Designing a minibinder for an ANTAR domain-containing response regulator

The starting design was a 70-residue minibinder that laid its first strand alongside a strand of the target, an ANTAR domain-containing response regulator from Pseudomonadota. All structures and binding outcomes described here were computed, not measured.

Target sequence: QKPDIVLIDVADPSRDVLEELALVSGPMERPVAMFVDESDGALTRAAIEAGVSAYVVAGLTANRIKPVLDAAIARFHMMRKMRMELAETRRALEERKMIDRAKGIVMRAKGIGEDEAYALLRRAAMDQGRRLAEVAQALVTAAELLK

Starting binder sequence: QRIRIWFISRERDSSPETIRRAKEIGQEIARQLNVDEAIALVPHDGKLRAFAVRSDGDPDDAELIGEFDL

Predicted structure:
Amino acid sequence: QKPDIVLIDVADPSRDVLEELALVSGPMERPVAMFVDESDGALTRAAIEAGVSAYVVAGLTANRIKPVLDAAIARFHMMRKMRMELAETRRALEERKMIDRAKGIVMRAKGIGEDEAYALLRRAAMDQGRRLAEVAQALVTAAELLK
Amino acid sequence: QRIRIWFISRERDSSPETIRRAKEIGQEIARQLNVDEAIALVPHDGKLRAFAVRSDGDPDDAELIGEFDL
Repeated sequence: QKPDIVLIDVADPSRDVLEELALVSGPMERPVAMFVDESDGALTRAAIEAGVSAYVVAGLTANRIKPVLDAAIARFHMMRKMRMELAETRRALEERKMIDRAKGIVMRAKGIGEDEAYALLRRAAMDQGRRLAEVAQALVTAAELLK
Repeated sequence: QRIRIWFISRERDSSPETIRRAKEIGQEIARQLNVDEAIALVPHDGKLRAFAVRSDGDPDDAELIGEFDL
């Protein structure tokens, strides 16, 4: 079952209970708001570190849900966007590293300089209709098999 | 248009009050998001009970539409 939103209403949770509830609610996949009757700074930090989108020291009531819900949804989307941007940055870094390795392989195999090796990789990518990183990965993989 | 809302309450699971609150909150969320219905998922005896809560009308009339394992 895949909820769109999770609302947690617990009167006085222990740290272990709070962390378990946060984990099972799936805060990386949907907004999670926790409402508790009593808390302290350590519990607040634990909830935030577990990824909950809102942590409120007040019982869950219908008439107070709107501002909490709006904030939780906004925070969830902001954090999701930041995680996606980090993942893209990591992918770009890995692609750059792969292209650098492929250049080294071509340089050694053909006895040519870096600029020439890069030009060859770009030409191969263009001829094959593939991204440079994909051609580089294929070359690195093939070189590993031949060593 | 529906939105599924999981209500988790370890100290208040299965109480009539907890179920009533879940239905009221579900209705309010459906109204705020301008959707016709909220599916309130309330823990009960190790499972999730699903209540279909309309954005209009009396939330206490919300119908139990099923139970699911966690």

Binder R4, W6 and I8 made backbone hydrogen bonds along the target's D4 to D9 stretch. Binder F7 and I29 rested against target L7, and binder R10 against target L21. Each round made substitutions in the binder, starting from the best design so far.

1. R2->K, R4->K and Q32->K together may render the binder less potent at binding the target. Binder R4 had hydrogen-bonded to target K2, D4 and I5, while R2 and Q32 made only glancing contact. Lysine kept the charge at positions 2 and 4, yet the variant could not be placed reliably, and the cause was unclear.

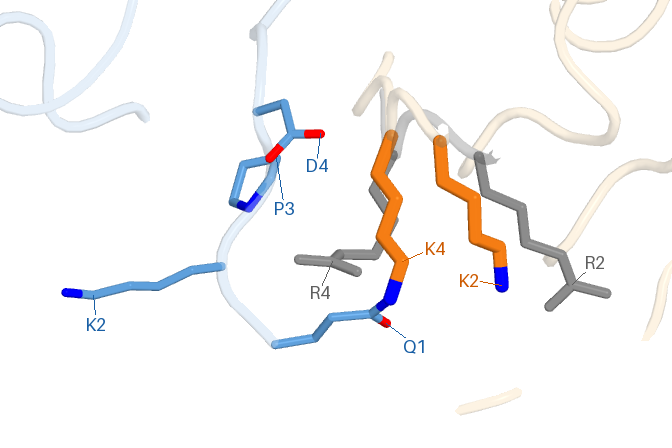
R4->K and R2->K near target Q1, K2, P3 and D4, with old side chains gray, new ones orange and target residues blue. Throughout, dashed lines are the polar contacts of just the one model drawn; the text counts only contacts that most of the models share.

2. The S9->Y, R10->Q, I29->L variant was predicted to lose affinity. Binder S9 had grazed target D9, while R10 and I29 had met target L21 and L7. The variant's position was uncertain, so the added bulk, lost charge and altered branching all remained possible causes.

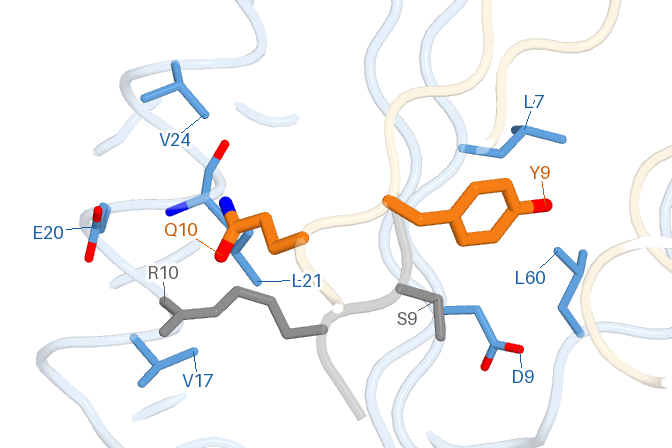
R10->Q and S9->Y, laid onto the earlier pose, near target L7, D9, E20 and L21.

3. In silico, the I5->S, W6->L variant's affinity declined. Binder I5 had lightly touched target I5 and L7, and W6 had covered target P3 and V6. No dependable complex emerged, perhaps because both replacements offered less nonpolar surface and suit a strand less well.

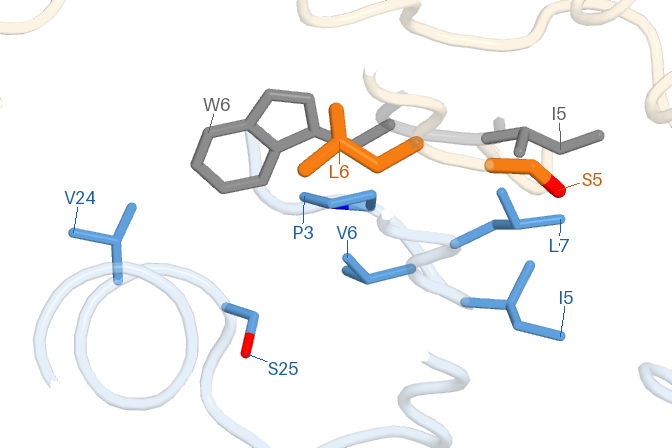
W6->L and I5->S near target P3, I5, V6 and L7.

4. Q1->S and E37->Y may make the binder more potent, and both were carried forward. Neither position, in the terminal loop or the second strand, touched the target steadily before or after. Binder Q32 gained a hydrogen bond to the backbone of target K66, so any benefit was probably indirect.

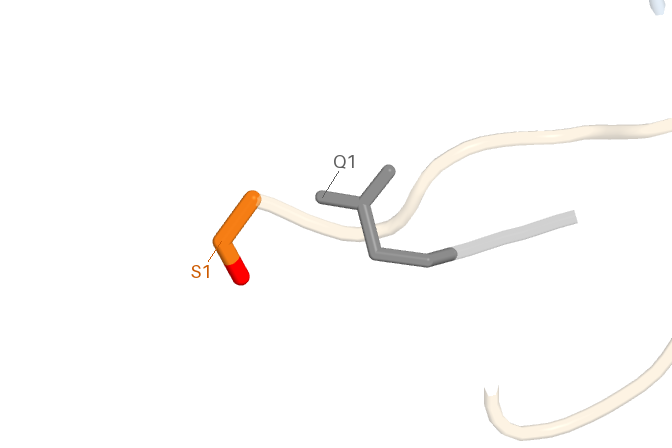
Q1->S, with the old binder laid onto the new pose and no target residue close enough to draw.

5. The E11->N, I29->T variant lost much of its predicted affinity. Binder E11, in the loop after the first strand, had leaned on target V17, and helical I29 on target L7 and I65. Both side chains became smaller, but without a trustworthy model of the complex neither could be blamed.

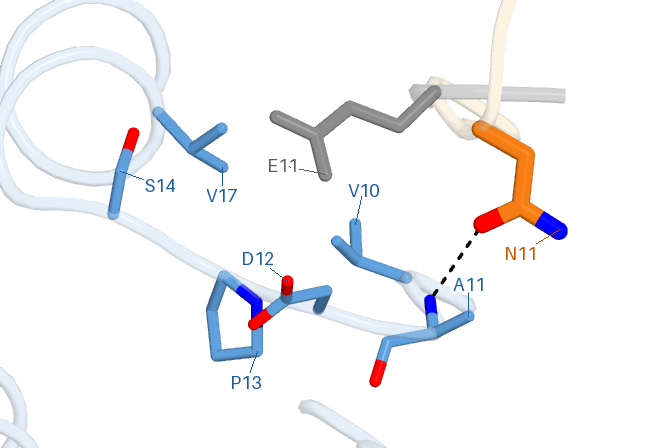
E11->N near target V10, A11, D12 and V17.

6. With R4->K, I5->K and S9->K, computed affinity fell far below that of the best design so far. All lay in the binder's pairing strand, and the variant found no settled placement. Lysine at position 5 may have been a poor neighbor for the nonpolar target I5 and L7.

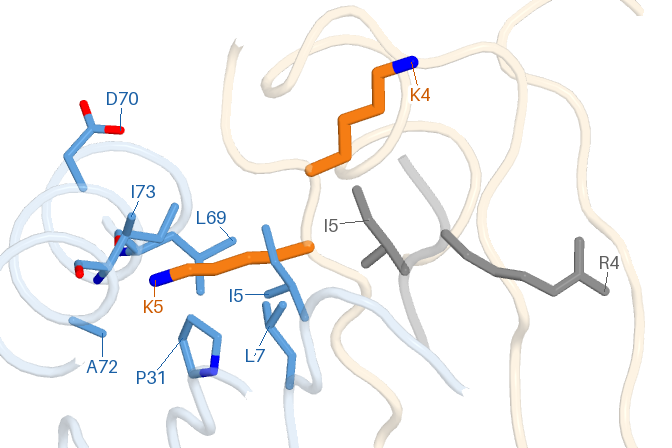
R4->K and I5->K, laid onto the earlier pose, near target I5, L7, L69 and I73.

7. W6->M, I8->E and Q32->I may leave the binder far less potent. Binder W6 and I8 had covered target P3, V6 and I8, while Q32 had hydrogen-bonded to the backbone of target A62 and K66. The new arrangement was unresolved. Glutamate would put charge on a nonpolar patch, and isoleucine has no side-chain group for hydrogen bonding.

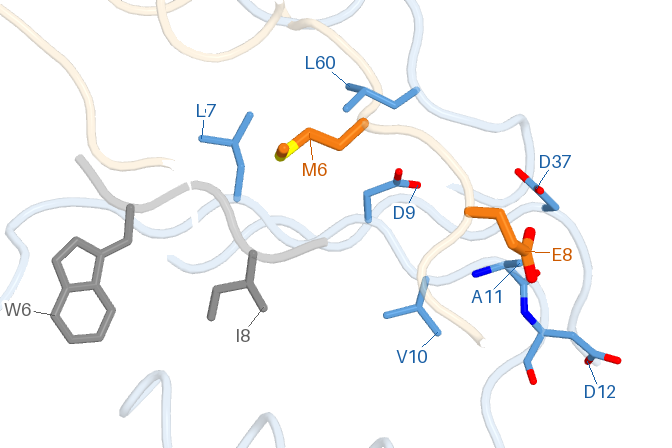
I8->E and W6->M, laid onto the earlier pose, near target L7, D9 and V10.

8. The R4->H, I8->M, R12->Q variant was predicted to lose affinity. Binder R4 and I8 had paired with the target strand, and loop residue R12 had formed salt bridges with target D9 and D37. The variant could not be positioned with confidence. Losing that charge, or the strand-favoring branched shape of isoleucine, may have contributed.

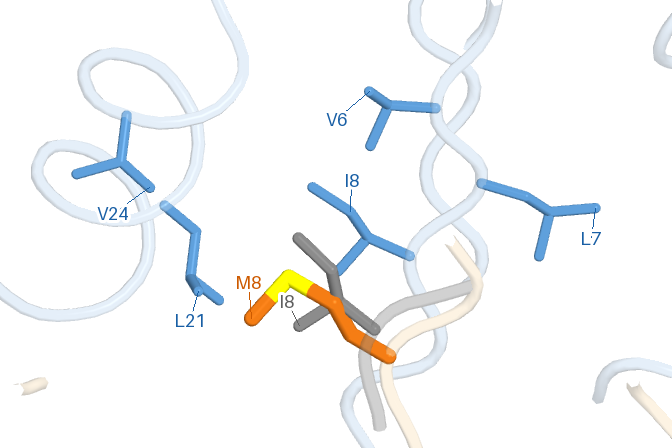
I8->M near target V6, L7, I8 and L21.

9. In silico, the F7->M, L70->I variant's affinity dropped sharply. Binder F7 had lain against target L7, D9 and L60, and terminal L70 against target V24. Both positions stayed nonpolar, yet no reliable complex formed, suggesting that shape mattered at one or both.

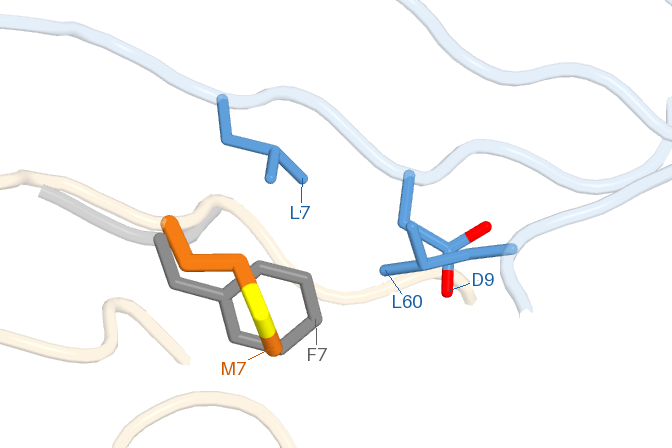
F7->M near target L7, D9 and L60.

10. I29->T, L33->M and I39->T may render the binder far more potent, and all were kept. Binder T29 gave up target L7 but retained I65. The flexible M33 reached target K66 as well as L69, while position 39 stayed out of steady contact. Binder Q32 also settled against target K66, and I3 against target I5. The helix may have seated better, though no substitution could be credited alone. I29->T had also appeared in round 5, so its value evidently depended on its companions or was outweighed there.

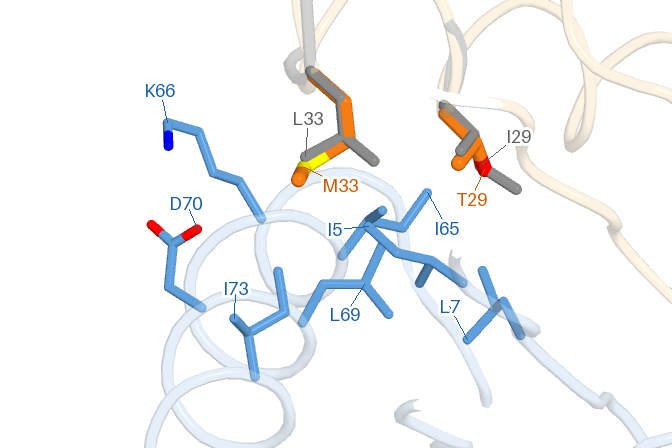
L33->M and I29->T near target L7, I65, K66 and L69.

11. The I5->Q, R10->K, I25->V variant suffered a large predicted loss of affinity. Binder R10 had stretched across target V10, V17 and L21 and formed a salt bridge with E20. Binder I25 had met target L60, and I5 had brushed target I5. The variant's placement was unreliable, although shortening the side chains at 10 and 25 could have weakened their contacts.

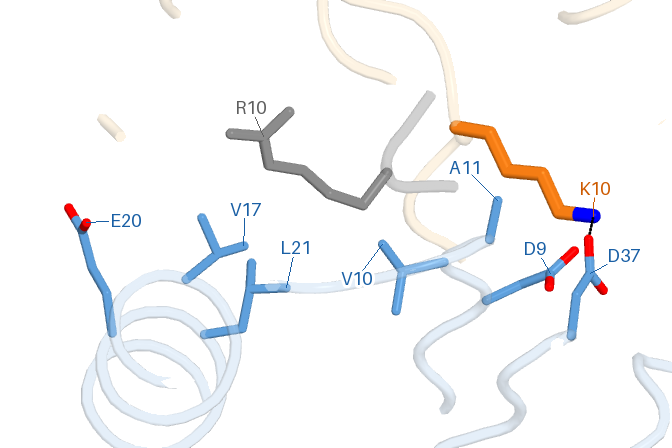
R10->K near target V10, V17, E20 and L21.

12. Modelled affinity declined steeply with S9->N, R21->H and Q32->L. Binder N9 gained a hydrogen bond to target D9, but H21 lost the arginine's salt bridge to that residue. Binder L32 touched target I65 but gave up the hydrogen bonds to A62 and K66, and binder E28 lost contact with target A62. These losses along the helix probably outweighed the gain.

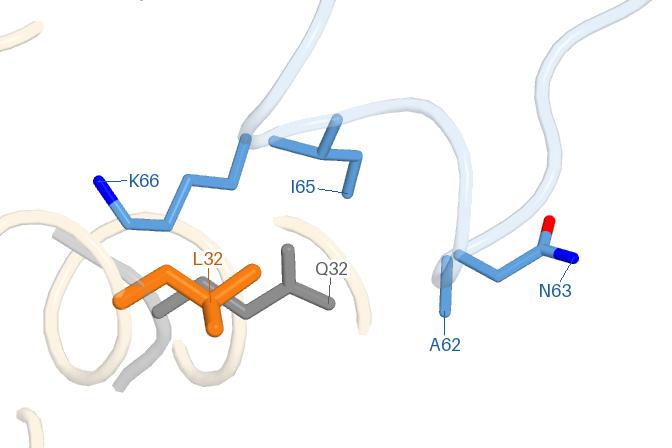
Q32->L near target A62, N63, I65 and K66.

13. R10->K alone may make the binder much less potent. The lysine kept the backbone pairing with target D9 and the contacts with V10 and L21, but lost V17 and the salt bridge to E20. Positive charge was thus not enough, and arginine's longer reach and broad guanidinium group appeared to matter. This substitution could also account for much of round 11.

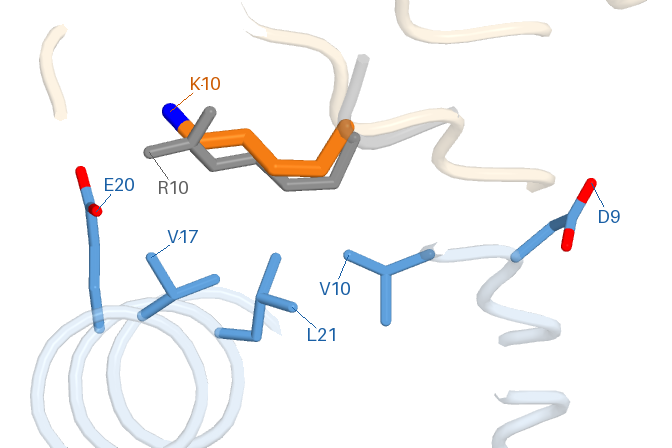
R10->K near target D9, V10, V17, E20 and L21.

14. The R10->S, L70->H variant was computed to lose a great deal of affinity. Binder S10 added a hydrogen bond to the backbone of target D9 but no longer reached V17, E20 or L21. Binder H70 hydrogen-bonded to target E20 and met V24, and I3 gained contact with target D4. These additions apparently could not replace the arginine.

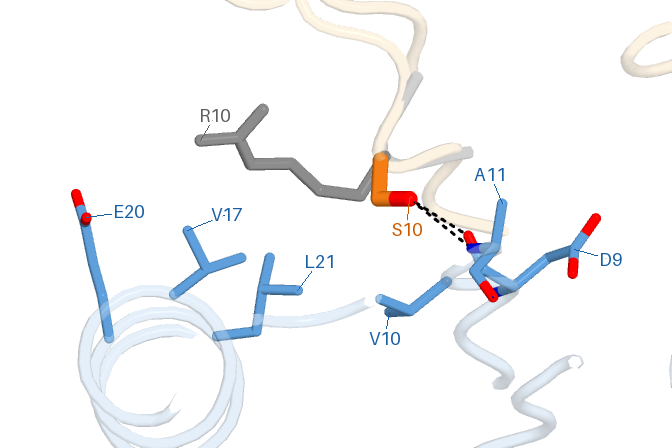
R10->S near target D9, V17, E20 and L21.

15. In silico, the S9->H variant's affinity improved over the best design so far, and histidine was retained. Like serine, it only skimmed target D9, so the contacts did not explain the gain. Tyrosine, lysine and asparagine had been tried here only alongside other substitutions.

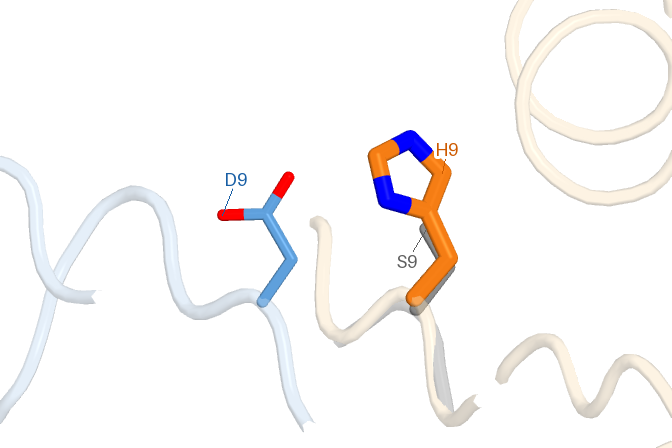
S9->H beside target D9.

16. A52->R and D69->P may render the binder far less potent. Position 52, in the binder's third strand, made no steady target contact, and position 69, in the fourth, grazed target V24 in both designs. The cause may have lain within the binder, since proline lacks the backbone NH used in strand pairing and arginine is much bulkier than alanine.

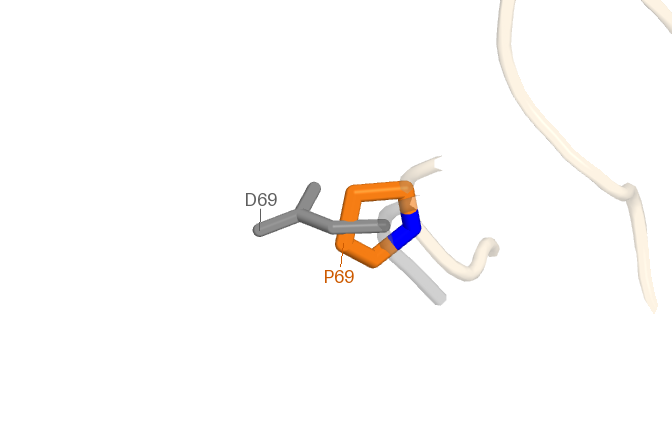
D69->P, with no target residue close enough to draw.

The best design overall came from round 15 and carried Q1->S, S9->H, I29->T, L33->M, E37->Y and I39->T. It was predicted to bind far better than the starting design, with a confidently modelled interface.

Final binder sequence: SRIRIWFIHRERDSSPETIRRAKEIGQETARQMNVDYATALVPHDGKLRAFAVRSDGDPDDAELIGEFDL

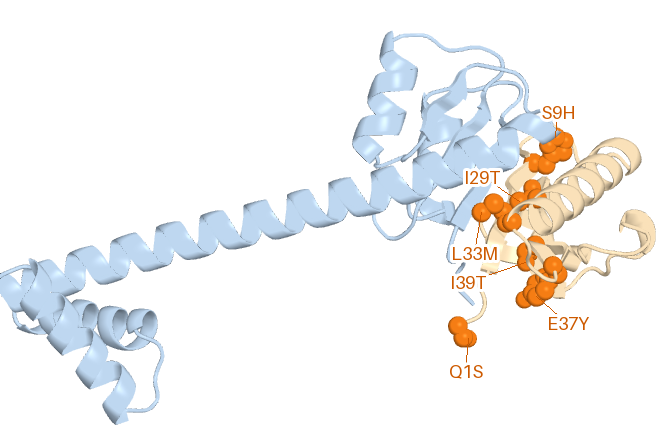
The final complex, with the target pale blue, the binder pale orange and side chains that differ from the start as orange spheres.

The predictions favor a binder strand that pairs with target D4 through A11, with aromatic or branched nonpolar side chains at binder positions 6, 7 and 8 covering target P3, V6, L7, I8 and L60. The clearest preferences are at binder positions 10, where arginine spans target V17 and L21 and bridges to E20, and 9, where histidine surpassed serine for reasons unknown. On the binder helix, the favored combination has I25 against target L60, T29 against I65, M33 against K66 and L69, and Q32 hydrogen-bonding to the backbone of A62 and K66.

The predictions disfavor shortening binder R10, even to lysine. Less certainly, because the evidence came from combined substitutions, they argue against charge at binder positions 5 and 8, removing R12 or R21 from beside the target's aspartates, a nonpolar residue at 32, and proline at 69.